Substitutions in a minibinder for elongation factor 1-beta

The target was elongation factor 1-beta from the DPANN group, possibly a single domain of it.

Target sequence: MGTVAIKIKIMPESPDTNLKEIEEKASEKLRELGGIINKVEEEPIAFGLNAIHITIARDEEKDTEILETELEKIEGVSSAKIVDYRRAIG

Starting binder: SNFAKDFRPTDDVEELETVLRIFRNFLAKLQRRLRELERRGPRSRGEREEIVYLRVLIRDLIPEIRRLQRLYERARRQ

In silico complex, binder last:
């Protein structure tokens, strides 16, 4: 019955990839999978490449591997990985 | 606000592999475009500026790819 905070790190396929479009598609997919979007952040890597960090609140009983696999299906995404998983307080 | 990535053993190896793939593909694209422009000659001021930009970017990207490759090899062995 608990809620977890999950941070997913998304790597675009190229520095040329439309970052806003990926953010929009990833957020919509995460909502479809039962996530509530808390935060979307961009992390500059180098040479115009940015990682995208999306933090969501979600039911702790739901499977988390589907988040990574479904996000990796988005055109322009090279990888999606959960990098933080914490039980939400309250 | 801080752009530095925190190290985690598993994430660093996979992330390095991902970033290396991204940068190698990007380098190939840049080199292909530069060769095209140099072969036929630039047809505008914009294309002349693009050549300068590509040369700088390629010059800087190659040593970064080499650095990341060394980090990847080291991380994979640990």

Every structure and every effect on binding described here came from computation, not experiment.

The first mutant carried L61→I in the binder's second helix, where leucine rested against the target's F47. When the substitution was introduced, the predicted complex was about as tight as before. Isoleucine also reached F47, so either branched hydrocarbon seemed to serve. The starting binder remained the parent sequence, the best design so far and the basis for the next mutant.

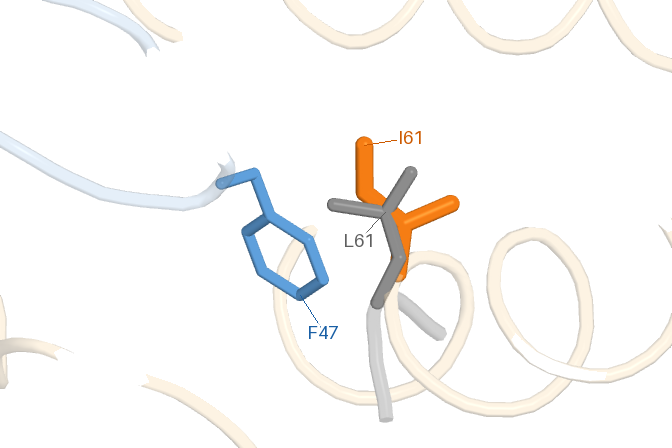
L61→I beside target F47, with the old side chain in gray, the new one in orange and the target in blue. The close-ups each come from a single predicted structure, whose polar contacts are dashed; the discussion ignores those that don't recur across predictions.

Next came I22→W with E64→K. In the first helix, I22 nestled among the target's M11, E13, L49 and S78, while E64, in the second, lay against target F47. This mutant was predicted to bind far less strongly than the parent sequence. It could not be placed reliably on the target, so its contacts were unknown. Tryptophan may have been too bulky, though the charge reversal could also have contributed.

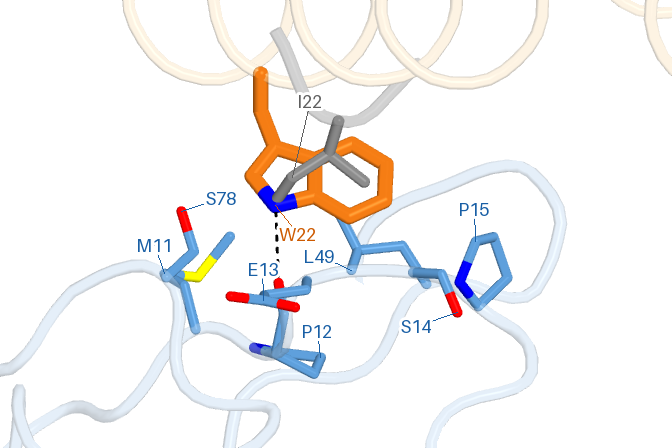
I22→W, with target residues including M11, E13, L49 and S78.

Another mutant combined R8→P, E15→R and I22→V. The loop residue R8 grazed target I82, E15 in the first helix formed a salt bridge with target K9, and I22 occupied the patch around target M11 and L49. The computed verdict was a large loss. No trustworthy binding position emerged. Arginine facing the positive K9 was a plausible cause, but so were a stiffened loop and a smaller side chain at position 22.

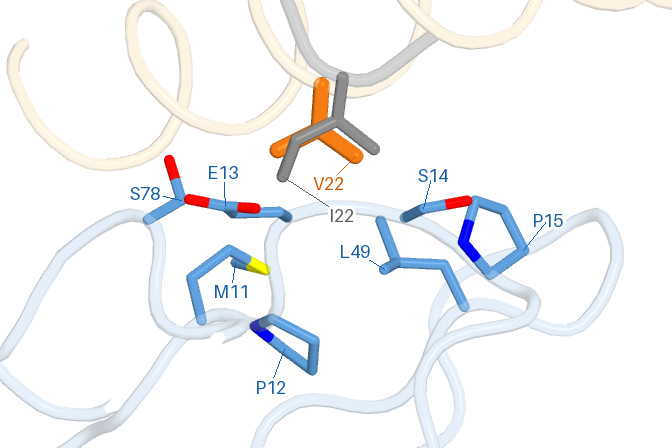
I22→V, with target residues including M11, E13, L49 and S78.

K5→F replaced a binder loop lysine that leaned on target I45 and sat near the like charge of target K9. In the model, it left the binder roughly as sticky as before. The binder shifted, and phenylalanine found no lasting partner. Relief from repulsion may have been offset by the lost packing. K5 stayed.

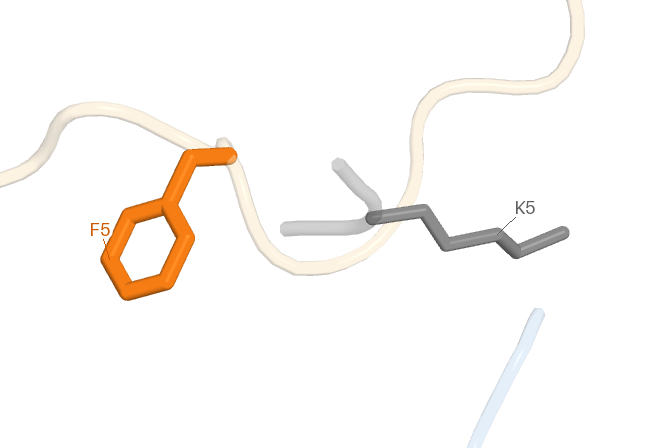
K5→F, with the old binder overlaid on the new pose and no target residue near enough to draw.

V19→L and F26→Y came together in the first helix, where V19 only brushed target M11 and F26 lay against target P15. The predicted binding call was a gain, and both entered the parent sequence. Leucine now pressed against M11, while tyrosine kept the contact with P15. The binder also shifted, bringing its F7 against target A46 and F47 and its R8 into a salt bridge with target E43. Leucine's longer reach toward a greasy methionine was an appealing explanation, but neither substitution was tested alone.

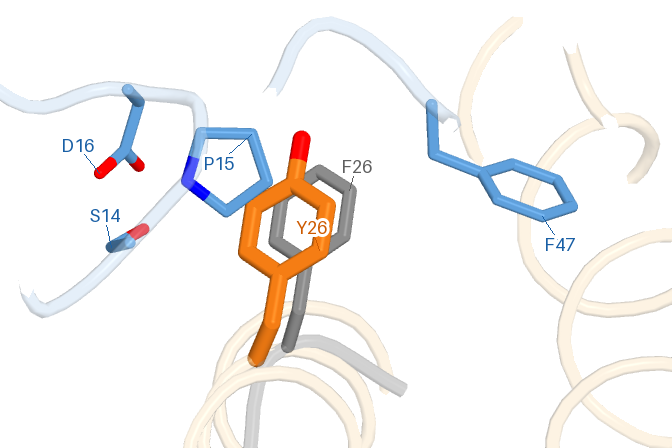
F26→Y beside target S14, P15, D16 and F47.

I22→Y and F23→I changed neighbors in the first helix. I22 sat by target E13, L49 and S78, and F23 met target A46, F47 and L49. With the pair introduced, the predicted complex was far weaker. Its geometry was too uncertain to read, but enlarging one side chain while shrinking the next may have spoiled a close fit.

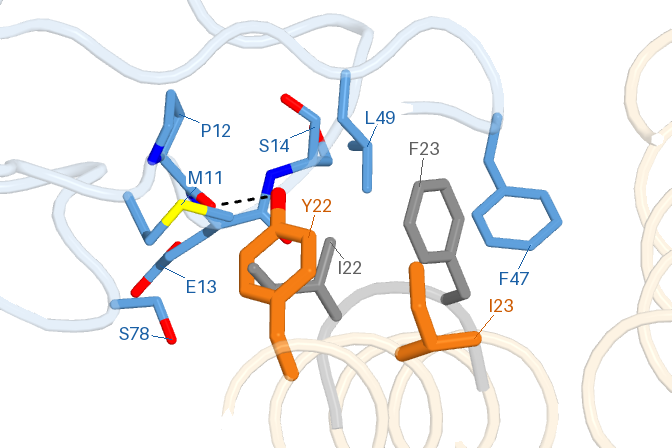
I22→Y and F23→I, with target residues including M11, F47, L49 and S78.

A4→G, V13→P and E64→F followed. The loop residue A4 shared a backbone hydrogen bond with target F47, V13 in the first helix had no regular partner on the target, and E64 lay against F47. This mutant was predicted to bind more strongly than the parent sequence, and replaced it. F64 covered both A46 and F47 of the target, G4 only skimmed them, and P13 made no lasting contact. Binder F7 traded target F47 for I45, which binder R8 released, and binder E15 picked up target M11. An aromatic ring probably suited the nonpolar F47 patch better than glutamate, although this mutant could not apportion the credit.

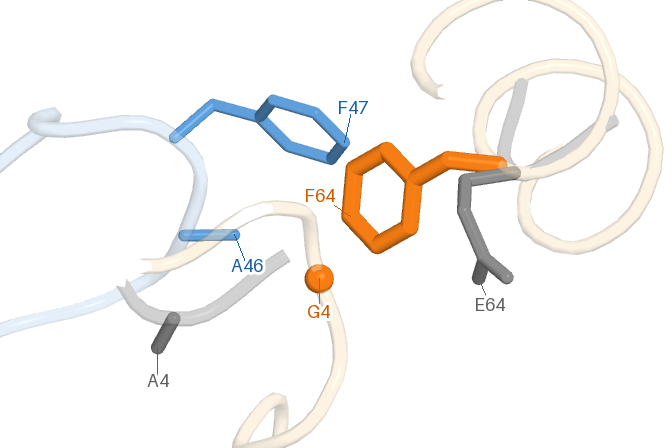
A4→G and E64→F beside target A46 and F47, with the old binder overlaid on the new pose.

The next mutant carried G4→W, I22→R and F64→Y. G4 lightly touched target A46 and F47, F64 pressed against both, and I22 met target E13, L49 and S78. The verdict from the calculation was a large loss, with no dependable arrangement of the complex. Putting a charge into the partly hydrophobic site of I22 may have been costly, as may the added bulk near F47.

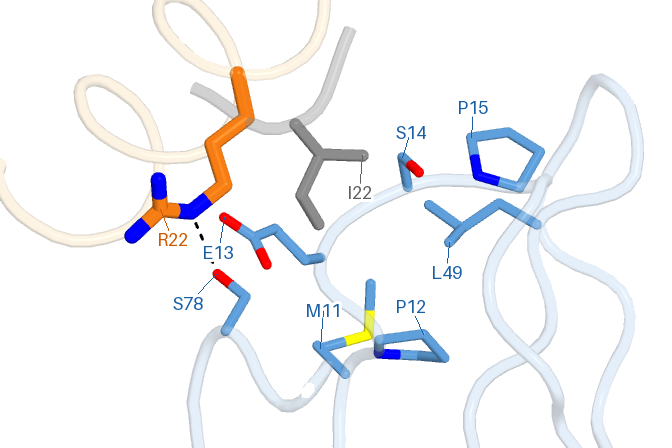
I22→R, with target residues including M11, E13, L49 and S78.

E14→T changed a first-helix glutamate that lay along target K81 and formed a salt bridge with it. The substitution made the modelled binder neither appreciably more nor less sticky. Threonine held no steady contact, and binder E15 slipped off target M11. The bridge apparently added little, as is common when water competes for the charges. The parent sequence kept E14.

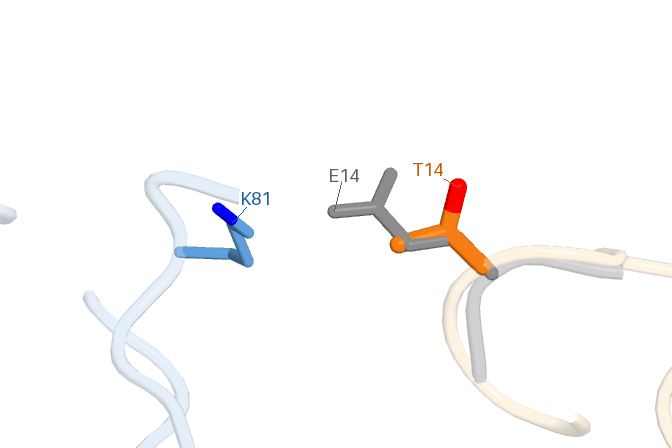
E14→T beside target K81.

F7→N and D60→G altered a loop residue resting on target I45 and a second-helix residue resting on target F47. The predicted binding call was essentially no change, and neither was kept. The binder shifted, N7 found no stable partner, G60 hardly reached F47, and binder F3 lost its packing there too. The contacts did not explain why these losses cost so little.

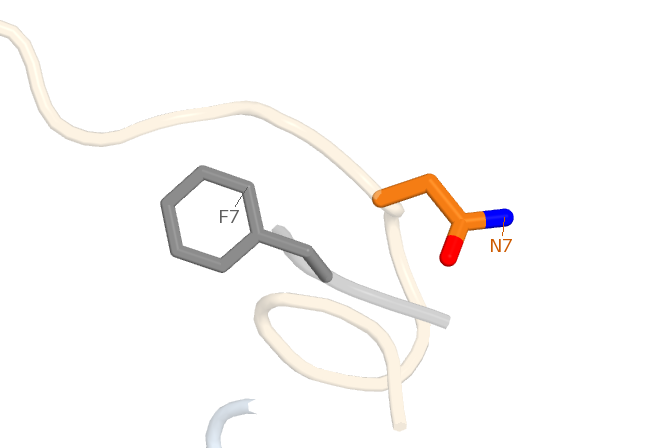
F7→N, with the old binder overlaid on the new pose and no target residue near enough to draw.

F3→Y added a hydroxyl to a binder loop ring that leaned on target F47. With it in place, the computed complex was about as tight as before. Tyrosine still met F47, suggesting that either ring would do, although binder E15 lost touch with target M11. F3 stayed.

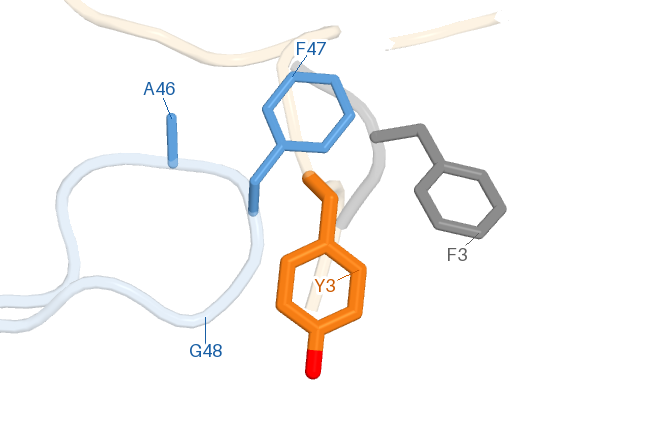
F3→Y beside target A46, F47 and G48.

E14→Q was paired with I22→W, changing the salt-bridge partner of target K81 and the isoleucine by target E13, L49 and S78. The mutant was predicted to bind far less strongly than the parent sequence. Glutamine only grazed K81. Tryptophan spread across target M11, E13, S14, P15 and L49 and hydrogen-bonded to the backbone of P12 and E13, yet binder E15, T18 and L19 all lost their packing against M11. Since E14→T had been tolerated, tryptophan was the likelier cause, perhaps prying the helix away from M11. A side chain can gain contacts while its neighbors pay for them.

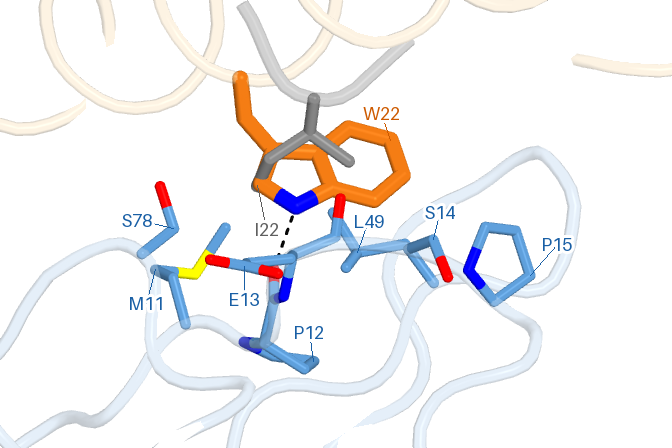
I22→W beside target M11 through P15, L49 and S78.

N2→D, E15→T and F23→A were made together. The loop residue N2 shared a backbone hydrogen bond with target F47, E15 paired with target K9 and touched M11, and F23 lay against target A46, F47 and L49. The computed verdict was a large loss. Neither D2 nor T15 kept hold of the target, and A23 reached only F47. Losing the ring, the salt bridge and the hydrogen bond could each have mattered.

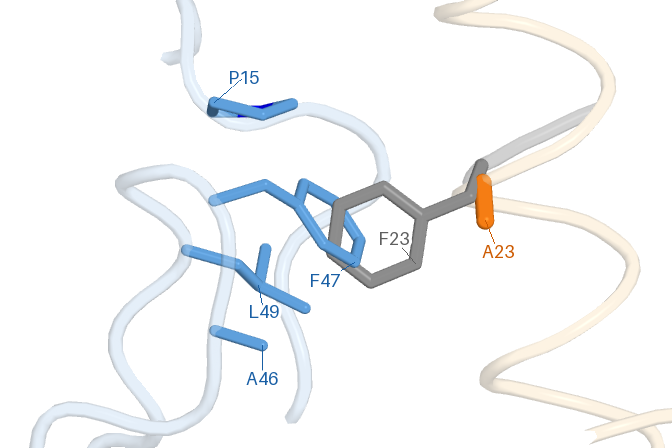
F23→A beside target P15, A46, F47 and L49.

G4→A restored the starting residue in the binder loop, where glycine skimmed target A46 and F47. In the model, it rendered the binder stickier, and it joined the parent sequence. Alanine touched those residues just as lightly, but neighboring F3 gained a backbone hydrogen bond with F47. Being less flexible than glycine, alanine may have steadied the loop. This also suggested that the earlier gain involving A4→G had come from V13→P, E64→F or both.

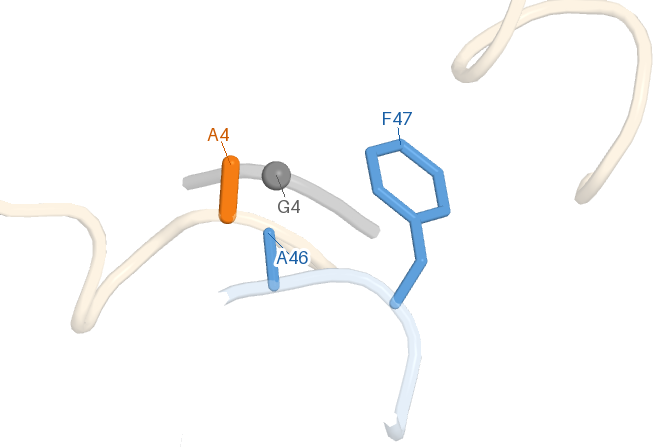
G4→A beside target A46 and F47.

L57→W enlarged a second-helix leucine that sat against target F47. The predicted binding call was a loss. Tryptophan still touched F47, but binder F23 no longer did, so the larger ring probably disturbed the packing around that shared partner.

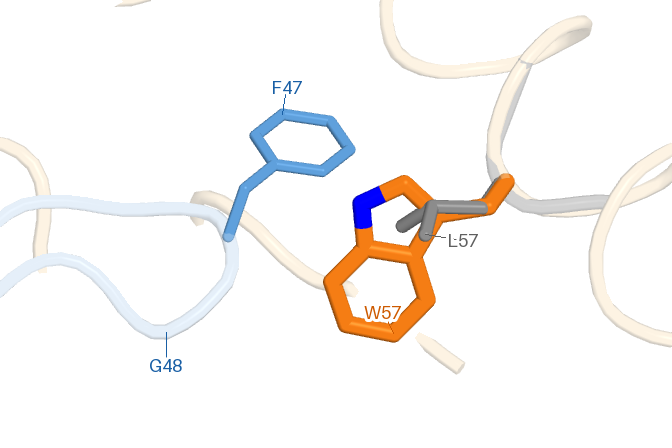
L57→W beside target F47 and G48.

T18→E replaced a first-helix threonine resting on target M11. When it was introduced, the predicted complex was hardly different in strength. Glutamate kept M11 and hydrogen-bonded to target S78 and S79, while binder F23 gained target P15 and binder I22 lost S78. The cost of stripping water from a charged group may have cancelled the new bonds. T18 stayed.

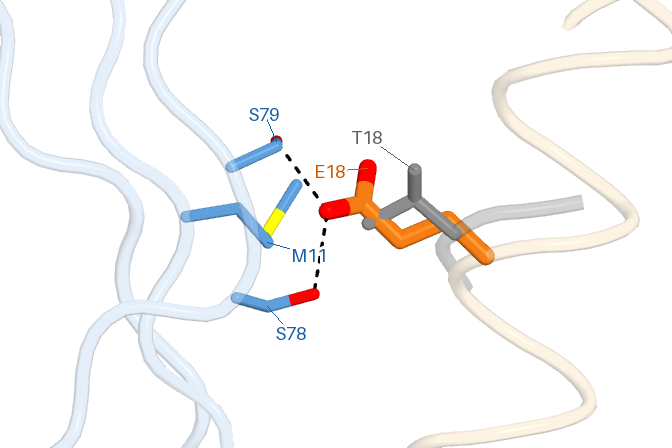
T18→E beside target M11, S78 and S79.

The best design overall was the parent sequence established by G4→A. It differed from the start by V13→P, V19→L, F26→Y and E64→F, and was predicted to bind far better, through a confidently modelled interface.

Final binder: SNFAKDFRPTDDPEELETLLRIFRNYLAKLQRRLRELERRGPRSRGEREEIVYLRVLIRDLIPFIRRLQRLYERARRQ

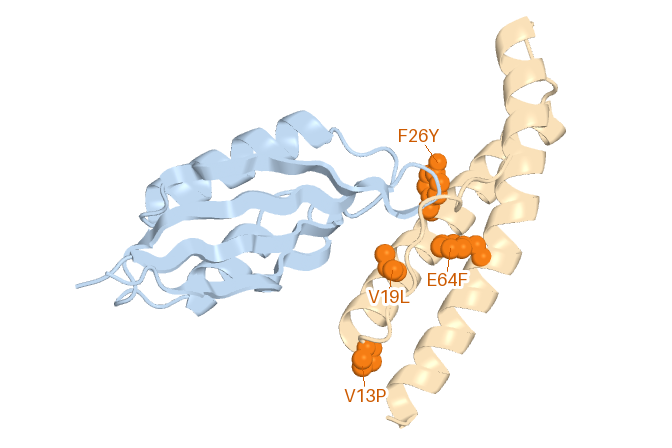
The whole final complex, with the target in pale blue, the binder in pale orange and the side chains that differ from the start as orange spheres.

The predictions favored closely fitted hydrophobic side chains on two parts of the target. Around target M11 and L49, the binder's first helix supplied T18, L19 and I22, with an aromatic residue at position 26 reaching target P15. Around target A46 and F47, the best design used rings at positions 3, 23 and 64 and medium-sized aliphatic residues at 57 and 61. Alanine was favored over glycine at position 4, in a loop whose backbone bonded to target I45 and F47. Salt bridges joined binder E15 to target K9, K29 to target D16 and E14 to target K81, although E14 appeared dispensable and K29 was never varied.

The predictions argued against tryptophan at position 57 and for leaving I22, F23 and E15 alone. Every mutant that changed any of those three fared far worse, though always with other substitutions present. Extra bulk or extra hydrogen bonds brought no predicted benefit where they came at the expense of existing packing.